Mutations in a two-helix minibinder against a Bacillaceae TlpA

A phenylalanine on a surface loop stood out at this site, accompanied by a tryptophan and an isoleucine on other loops and by charged side chains on a helix. The target was a TlpA family protein disulfide reductase from Bacillaceae, and the binder was a 64-residue design with two helices. All structures and outcomes here were predicted by a model, and none was measured.

Target sequence: MIRRSVLLGMVAVFALITWGFYEYISNENVLNAGEKNQENEESVPAAASSGEIGLEKGDKAPNFTLENLKGEQVSLSDFRGKKVLLNFWATWCPPCKEEMPEMEEFYEKNGAKMEIIAVNLTMFEHDQANVAPFIKEYGLTFPVLLDKEGEQAKVYQAITIPTSYIVDEKGIIQQKIVGPMTYEMMEKIIQN

Starting binder: NDEFEKQRAAYERQLPFMKRELEKWLAEAKGNPEKEAKVLKSQEKYFELYEIYLEQVRKHEAQQ

Predicted complex (target, then binder):
Amino acid sequence: MIRRSVLLGMVAVFALITWGFYEYISNENVLNAGEKNQENEESVPAAASSGEIGLEKGDKAPNFTLENLKGEQVSLSDFRGKKVLLNFWATWCPPCKEEMPEMEEFYEKNGAKMEIIAVNLTMFEHDQANVAPFIKEYGLTFPVLLDKEGEQAKVYQAITIPTSYIVDEKGIIQQKIVGPMTYEMMEKIIQN
Amino acid sequence: NDEFEKQRAAYERQLPFMKRELEKWLAEAKGNPEKEAKVLKSQEKYFELYEIYLEQVRKHEAQQ
């Protein structure tokens, strides 16, 4: 049973978002094309402890292929043999902005020990063209990949940003971190 | 538990910024059907993520 205060907060946010959507629709033709047809998804019971694909510690991180800003295809599996900080972020996110200087400082000194792969939630950027200026402003040198369809946000359940996953050299999830990374946190990760 | 409450609080603090981003998008998309379609697709994906969050909330509350 959801607590009343949590339920009221969720309803208020949902109403604000749907109110903006309704106001938009009511000023245009109705875009109600009926219910979407979707493929049935079967849940597979998760009993994995030996490299099954999933999001828990000990699971094999779901692979993906995304474009970088140059349009080159980059896959998570390209980084086997190296520890990866897999980060989910957006340009409008204040705590994401907070972590970027610390992530860059860490990467300059320690990028050989841990790769940083920063997945931009491009599907939730009002203008994808905002990403390149952001990277330039913050002087970011680690890889930035574009989740243009929002699929990786869904797979990694990156509903709260920033969210990061520590993926080991074999592609196995070691840790999930909700909230901004600090230099000290990243240093401790590479010492383990 | 404590980690769930941290995630919930972070999510709720994020919401005003997400709303402002949506408002910017709607303003820029006004009168442009291609951009309007992109906003709708983005909101559909956002609702998929929101459903995942709601399920996490339900599971947590059921365990209290």
């Amino acid at each position: 049973m959801i607590r009343r205060s949590v339920l009221l907060g969720m309803v208020a946010v949902f109403a604000l978002i749907t109110w903006g959507f309704y106001e938009y629709i009511s000023n245009e033709n109705v875009l109600n094309a009926g219910e979407k047809n979707q493929e049935n998804e079967e849940s597979v019971p998760a009993a994995a402890s030996s490299g099954e694909i999933g999001l828990e510690k000990g699971d094999k991180a779901p692979n993906f292929t995304l474009e970088n800003l140059k349009g080159e295809q980059v896959s998570l599996s390209d980084f086997r043999g190296k520890k990866v900080l897999l980060n989910f972020w957006a340009t409008w996110c204040p705590p994401c902005k907070e972590e970027m200087p610390e992530m860059e400082e860490f990467y300059e000194k320690n990028g050989a020990k841990m790769e940083i792969i920063a997945v931009n939630l491009t599907m939730f950027e009002h203008d994808q063209a905002n990403v390149a200026p952001f990277i330039k402003e913050y002087g970011l040198t680690f890889p930035v990949l574009l989740d243009k369809e929002g699929e990786q946000a869904k797979v990694y359940q990156a509903i709260t940003i920033p969210t990061s996953y520590i993926v080991d050299e074999k592609g196995i999830i070691q840790q999930k971190i909700v909230g901004p990374m600090t230099y000290e946190m990243m240093e401790k990760i590479i010492q383990n | 538990n404590d980690e769930f409450e941290k995630q919930r609080a972070a999510y709720e603090r994020q919401l005003p910024f997400m709303k402002r981003e949506l408002e910017k998008w709607l303003a820029e998309a006004k009168g442009n059907p291609e951009k309007e379609a992109k906003v709708l697709k983005s909101q559909e994906k956002y609702f998929e993520l929101y459903e995942i969050y709601l399920e996490q909330v339900r599971k947590h509350e059921a365990q209290q």

That phenylalanine, target F124, initially met binder W25 from helix 1 and binder K45, Y46 and L49 from helix 2. Each variant was made by mutating the best binder so far, called the reference, and was compared with it. Mutations were carried forward only where stated.

F17L changed a helix 1 phenylalanine that rested on target W92 and P94. Predicted affinity was lower. Leucine reached the same residues, but the binder shifted and its E21 lost hydrogen bonding to target H126. A flat ring may have suited the tryptophan and proline better than a branched chain.

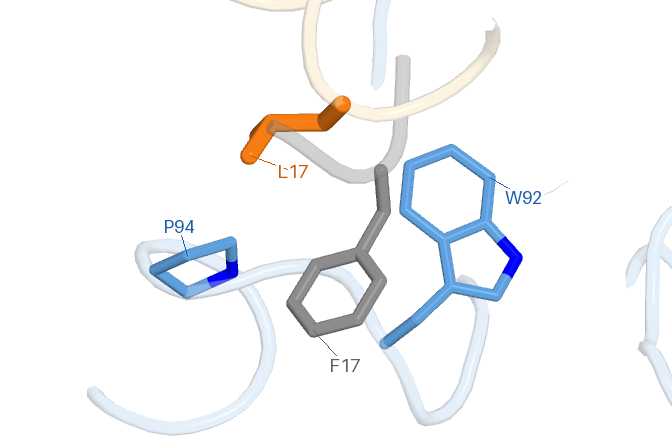
F17L beside target W92 and P94, with the old side chain gray, the new one orange and target residues blue. These views use one predicted model apiece and draw its polar contacts as dashes; the discussion ignores those that don't recur across predictions.

Y11W enlarged a helix 1 tyrosine that lay against target I159. The variant was inferior by the score. Tryptophan touched both target I159 and T160, while binder K45 lost its salt bridge to target E151. Making room for the larger ring possibly disturbed the fit of the other helix.

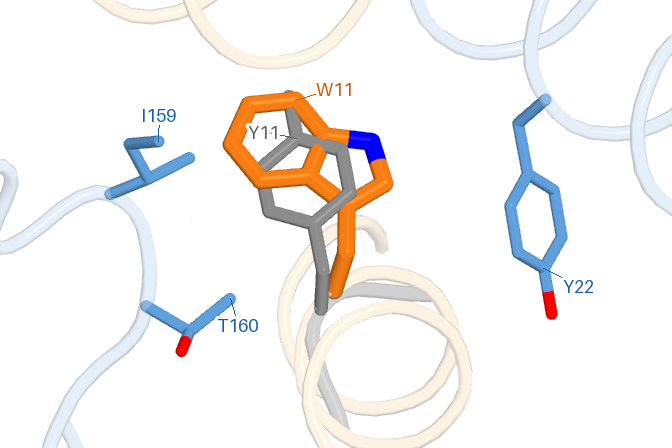
Y11W near target Y22, I159 and T160, with the old binder superposed on the new pose.

S42T added a methyl group to a helix 2 serine that touched target M123 and hydrogen-bonded to its backbone. The predicted effect was negative. Threonine kept the bond but leaned on target F124, and the bridge from binder K45 to target E151 again opened. Branching next to the backbone may have been awkward at such close quarters.

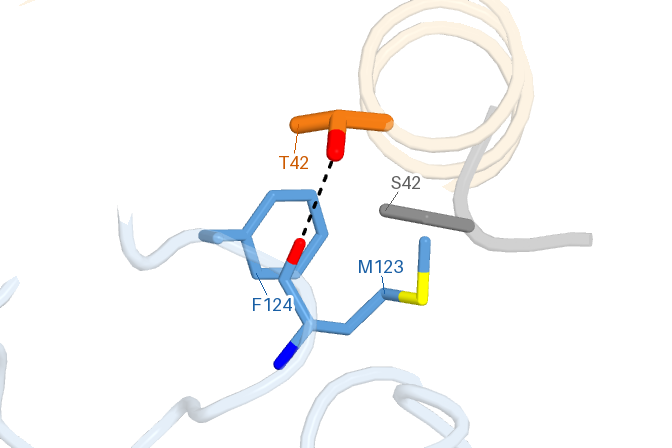
S42T beside target M123 and F124.

K19Y/E48I/L49A altered both helices. Binder K19 had no lasting partner, E48 formed a salt bridge with target K154, and L49 sat among target F124, A153, K154 and I159. The combination was computed to be strongly unfavorable. The model could not place this binder reliably. Losing the hydrophobic packing or the charge pair was a plausible cause, though the effects could not be separated.

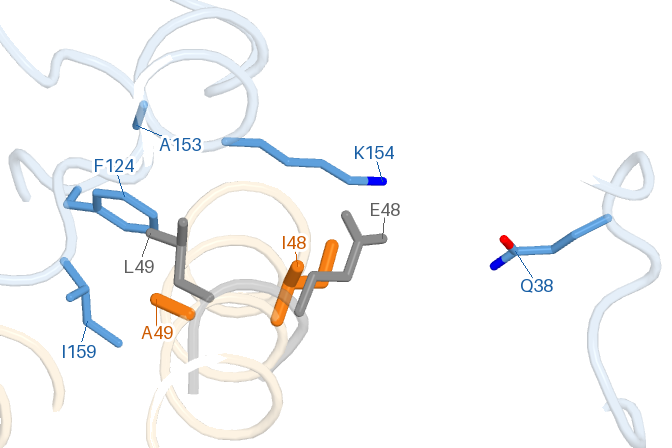
L49A and E48I near target F124, A153, K154 and I159, with the variant superposed on the earlier pose.

E21Q neutralized a helix 1 glutamate that touched target W92, hydrogen-bonded to target H126 and lay near the like-charged target E125. Predicted affinity was much lower. Glutamine made no persistent contact, and binder Q14 lost its bond to the backbone of target I159. In this reference, the glutamate's hydrogen bonds apparently outweighed any repulsion.

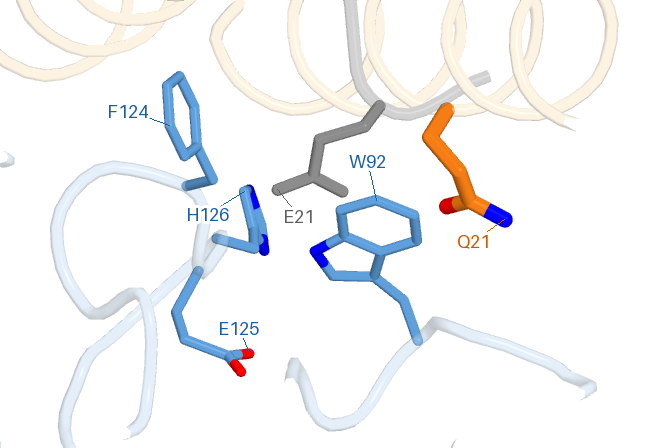
E21Q near target W92, F124, E125 and H126.

E21Y/W25R/E61Q replaced the same glutamate, the tryptophan covering target F124, E125 and H126, and a helix 2 glutamate with no regular partner. By the model, this variant was less likely to bind. Y21 touched target W92 and bonded to the backbone of target F124 and H126, R25 retained only target H126, and Q61 grazed target L31. Reduced cover of the loop may have contributed, but no mutation was isolated.

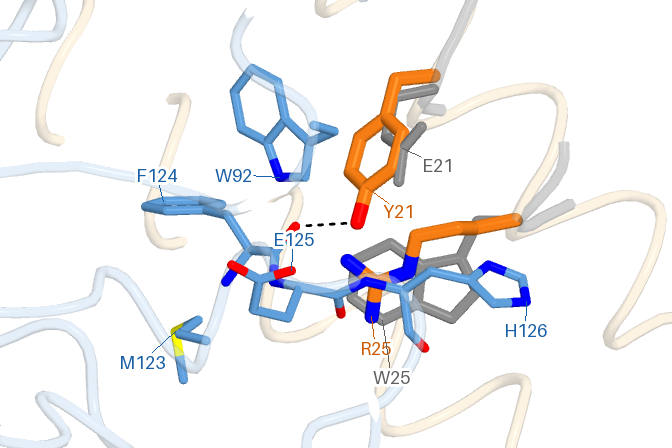
E21Y and W25R near target W92 and M123 through H126, with the old binder superposed on the new pose.

Q14H replaced a helix 1 glutamine that touched target T160 and hydrogen-bonded to the backbone of target I159 and I161. The predicted effect was strongly negative. No dependable binding arrangement emerged. A glutamine amide can both donate to and accept from an exposed backbone, and the rigid histidine ring probably could not match its geometry.

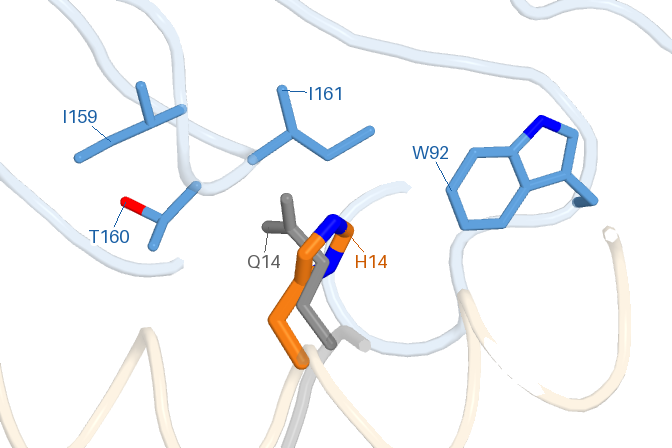
Q14H near target W92, I159, T160 and I161.

L54Y changed a helix 2 leucine that had no consistent contact with the target. Predicted affinity was essentially unchanged, and the mutation was not kept. Tyrosine reached target I25, and other binder residues met target L7, V11 and F14. These contacts with the target's N-terminal segment seemed to add little.

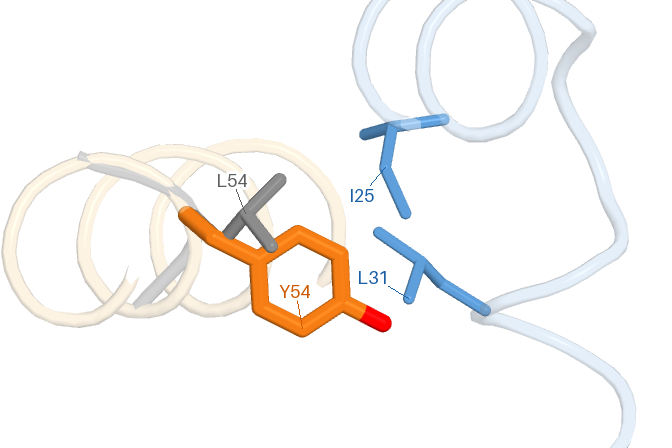
L54Y near target I25 and L31, with the old binder superposed on the new pose.

Q7N shortened a helix 1 glutamine that brushed target I159, T160, K176 and V178. The mutation was computed to be unfavorable. Asparagine settled against target V178. A short polar group was perhaps a poor partner for valine, and asparagine also tends to destabilize helices.

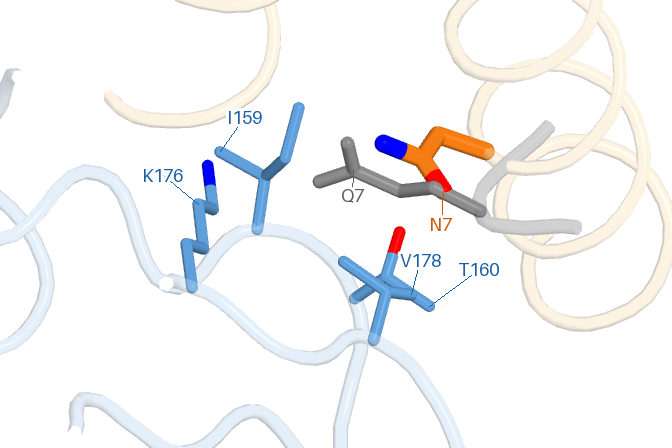
Q7N near target I159, T160, K176 and V178.

F47R put a charge in place of a helix 2 phenylalanine that touched target I17. The variant was superior by the score and became the reference. The pose shifted, and arginine found no stable partner on the target. The contacts did not explain the gain, although arginine would tolerate solvent exposure better.

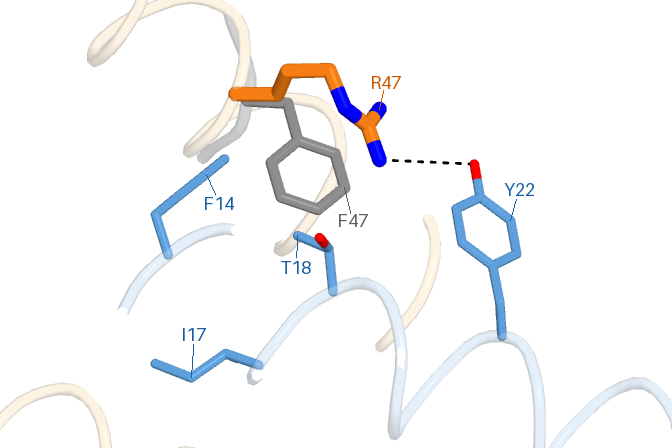
F47R near target F14, I17, T18 and Y22.

K38Y/S42A changed, in helix 2, a lysine without a regular partner and the serine bonded to the backbone of target M123. Predicted affinity was lower. Y38 hydrogen-bonded to the backbone of target T122, M123 and E125, and A42 touched target M123. Accommodating the tyrosine may have displaced the binder, but the contacts gave no clear cause.

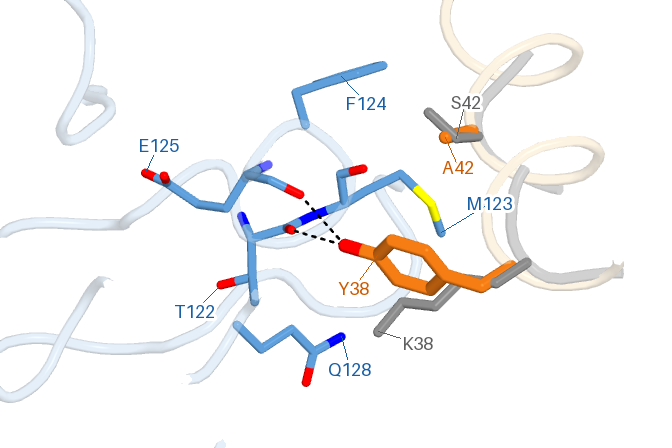
K38Y and S42A near target T122 through E125, with the old binder superposed on the new pose.

Y46L/L49F/Q56L reworked helix 2, where Y46 touched target F124, L49 occupied the patch formed by target F124, A153, K154 and I159, and Q56 hydrogen-bonded to target Q157. The predicted effect was positive, and all three mutations were carried forward. L46 and F49 kept their predecessors' partners, while L56 only skimmed target Q157 and I159. Binder E3 also gained a bond to the backbone of target V178. The ring at 49 may have filled the patch more fully, with the smaller residue at 46 making room, but the gain belonged to the set.

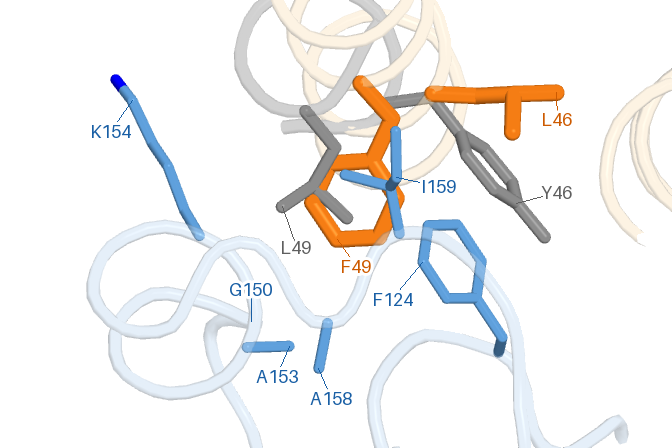
L49F and Y46L near target F124, A153, K154 and I159, with the old binder superposed on the new pose.

Y11M/K41A replaced the tyrosine now lying on target I159 and T160, and a helix 2 lysine in faint contact with target M123 and E149. The pair was inferior by the score. M11 kept both partners and A41 grazed target M123, but binder E3 lost its new bond and binder M18 left target F124. Flexible methionine may have positioned helix 1 less well, though K41A could also have mattered.

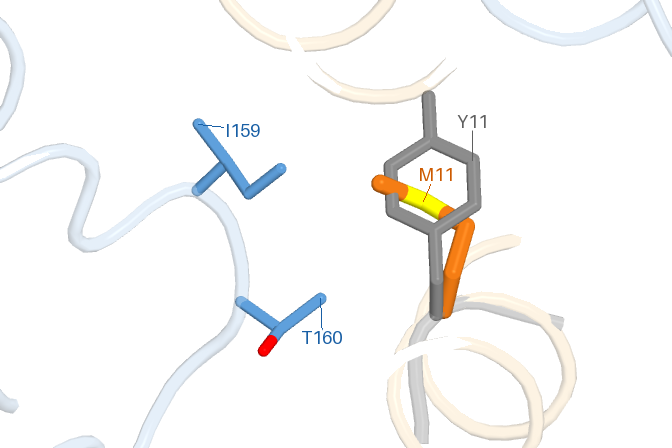
Y11M beside target I159 and T160, with the old binder superposed on the new pose.

S42A/Y50H changed the serine, which now touched target F124 while bonding to target M123, and a helix 2 tyrosine with no lasting contact. The model rated this variant more likely to bind, and it became the reference. A42 stayed against target F124, and H50 remained unengaged. The serine's hydrogen bond was thus dispensable here. Alanine's small size and preference for helices may have helped, but the contacts did not show which mutation mattered.

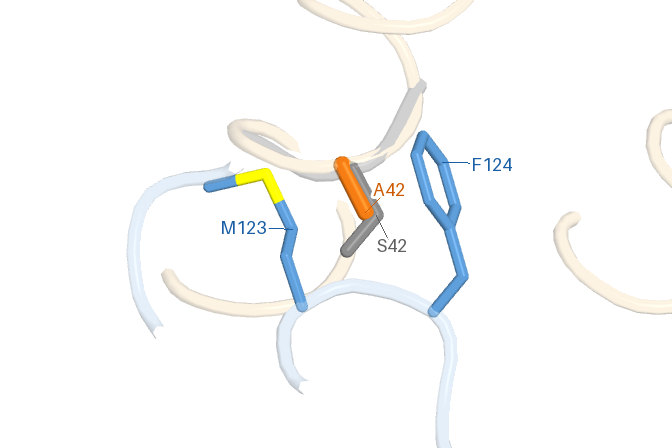
S42A beside target M123 and F124, with the old binder superposed on the new pose.

L46F/Y53Q altered the helix 2 residues resting on target F124 and I159, respectively. Predicted affinity was far lower. Both contacts survived and F46 also reached target F21, but binder Y11 and Q14 no longer packed against target T160, and binder F17 left target W92. Either crowding at 46 or loss of the ring at 53 could have unseated helix 1.

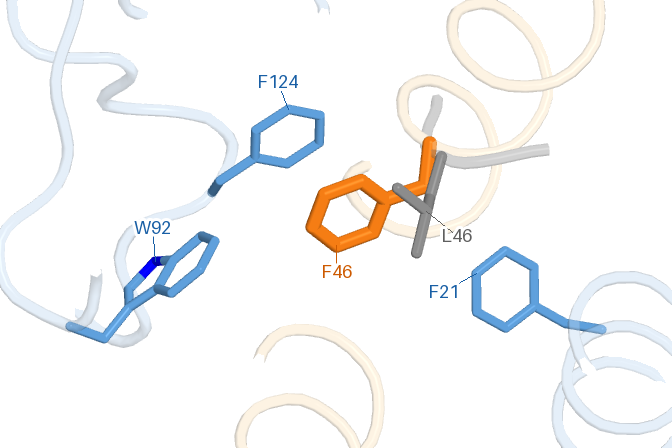
L46F near target F21, W92 and F124, with the old binder superposed on the new pose.

E48W replaced the helix 2 glutamate paired with target K154. The mutation was computed to be highly unfavorable. Tryptophan lay against that lysine, and binder K41 gained a salt bridge to target E149. Neither appeared to make up for the original charge pair, a reading consistent with the earlier variant containing E48I.

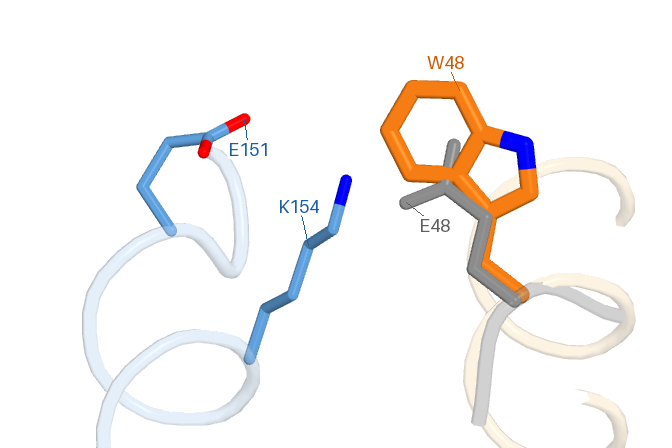
E48W near target E151 and K154.

Q7L changed the helix 1 glutamine, which by now rested on target V178. Predicted affinity was higher, and the mutation was kept. Leucine met the same valine in a shifted pose. Together with Q7N, this suggested a preference for a nonpolar, helix-forming side chain.

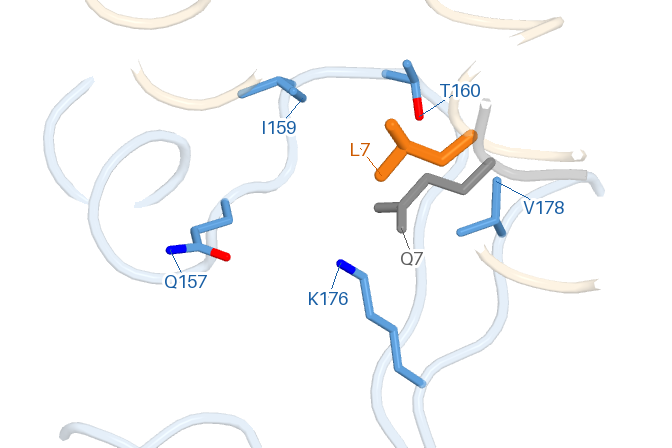
Q7L near target Q157, I159, T160, K176 and V178.

E28Y/K45F replaced a helix 1 glutamate hydrogen-bonded to target H126, and the helix 2 lysine that ran along target M123, F124 and G150 to pair with target E151. The variant was far inferior by the score. Y28 lay on target H126, and F45 kept the lysine's packing and added target K154. The hydrogen bond and salt bridge were both gone, which probably cost more than was saved by removing a positive charge near target K154.

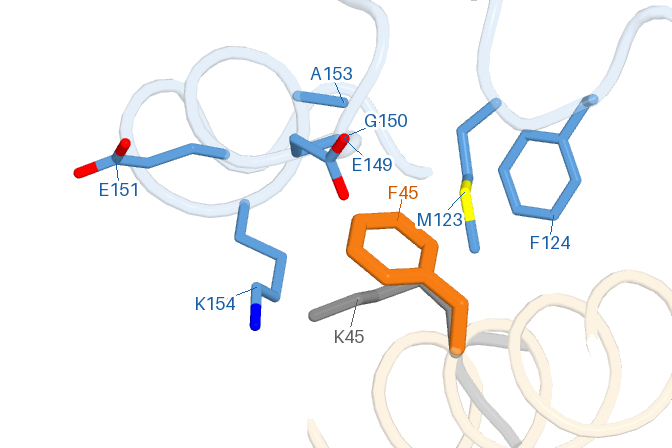
K45F near target M123, F124, G150, E151 and K154, with the old binder superposed on the new pose.

The best design overall carried Q7L/S42A/Y46L/F47R/L49F/Y50H/Q56L. It was far superior to the starting binder by the score, and its interface was predicted with confidence.

Final binder: NDEFEKLRAAYERQLPFMKRELEKWLAEAKGNPEKEAKVLKAQEKLREFHEIYLELVRKHEAQQ

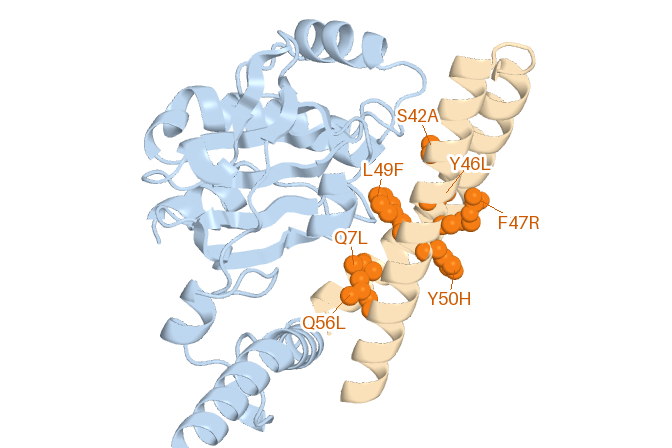
The final complex, with the target pale blue, the binder pale orange and side chains that differ from the start as orange spheres.

The predictions favored a hydrophobic enclosure for target F124, built from binder M18, L22, W25, a small A42, the stem of K45 and an aromatic F49. On either side, they favored rings at binder 11 and 53 against target I159, a ring at 17 against target W92, and leucine at 7 against target V178. The evidence for binder W25, A42, F49 and Y53 came from combined mutations, and M18 and L22 were never varied.

Among polar contacts, the model favored binder Q14 bonded to the backbone at target I161 and an acidic E48 opposite target K154. It also favored retaining binder K45 opposite target E151 and binder E28 beside target H126, though these were tested only together. Binder E21 mattered in the starting design but was not among the final contacts. Binder 47 did better as arginine, and extra contact with the target's N-terminal segment brought no evident benefit. The predictions argued against trading charge pairs for hydrophobic bulk, and against asparagine at binder 7, tryptophan at 11, histidine at 14 or threonine at 42.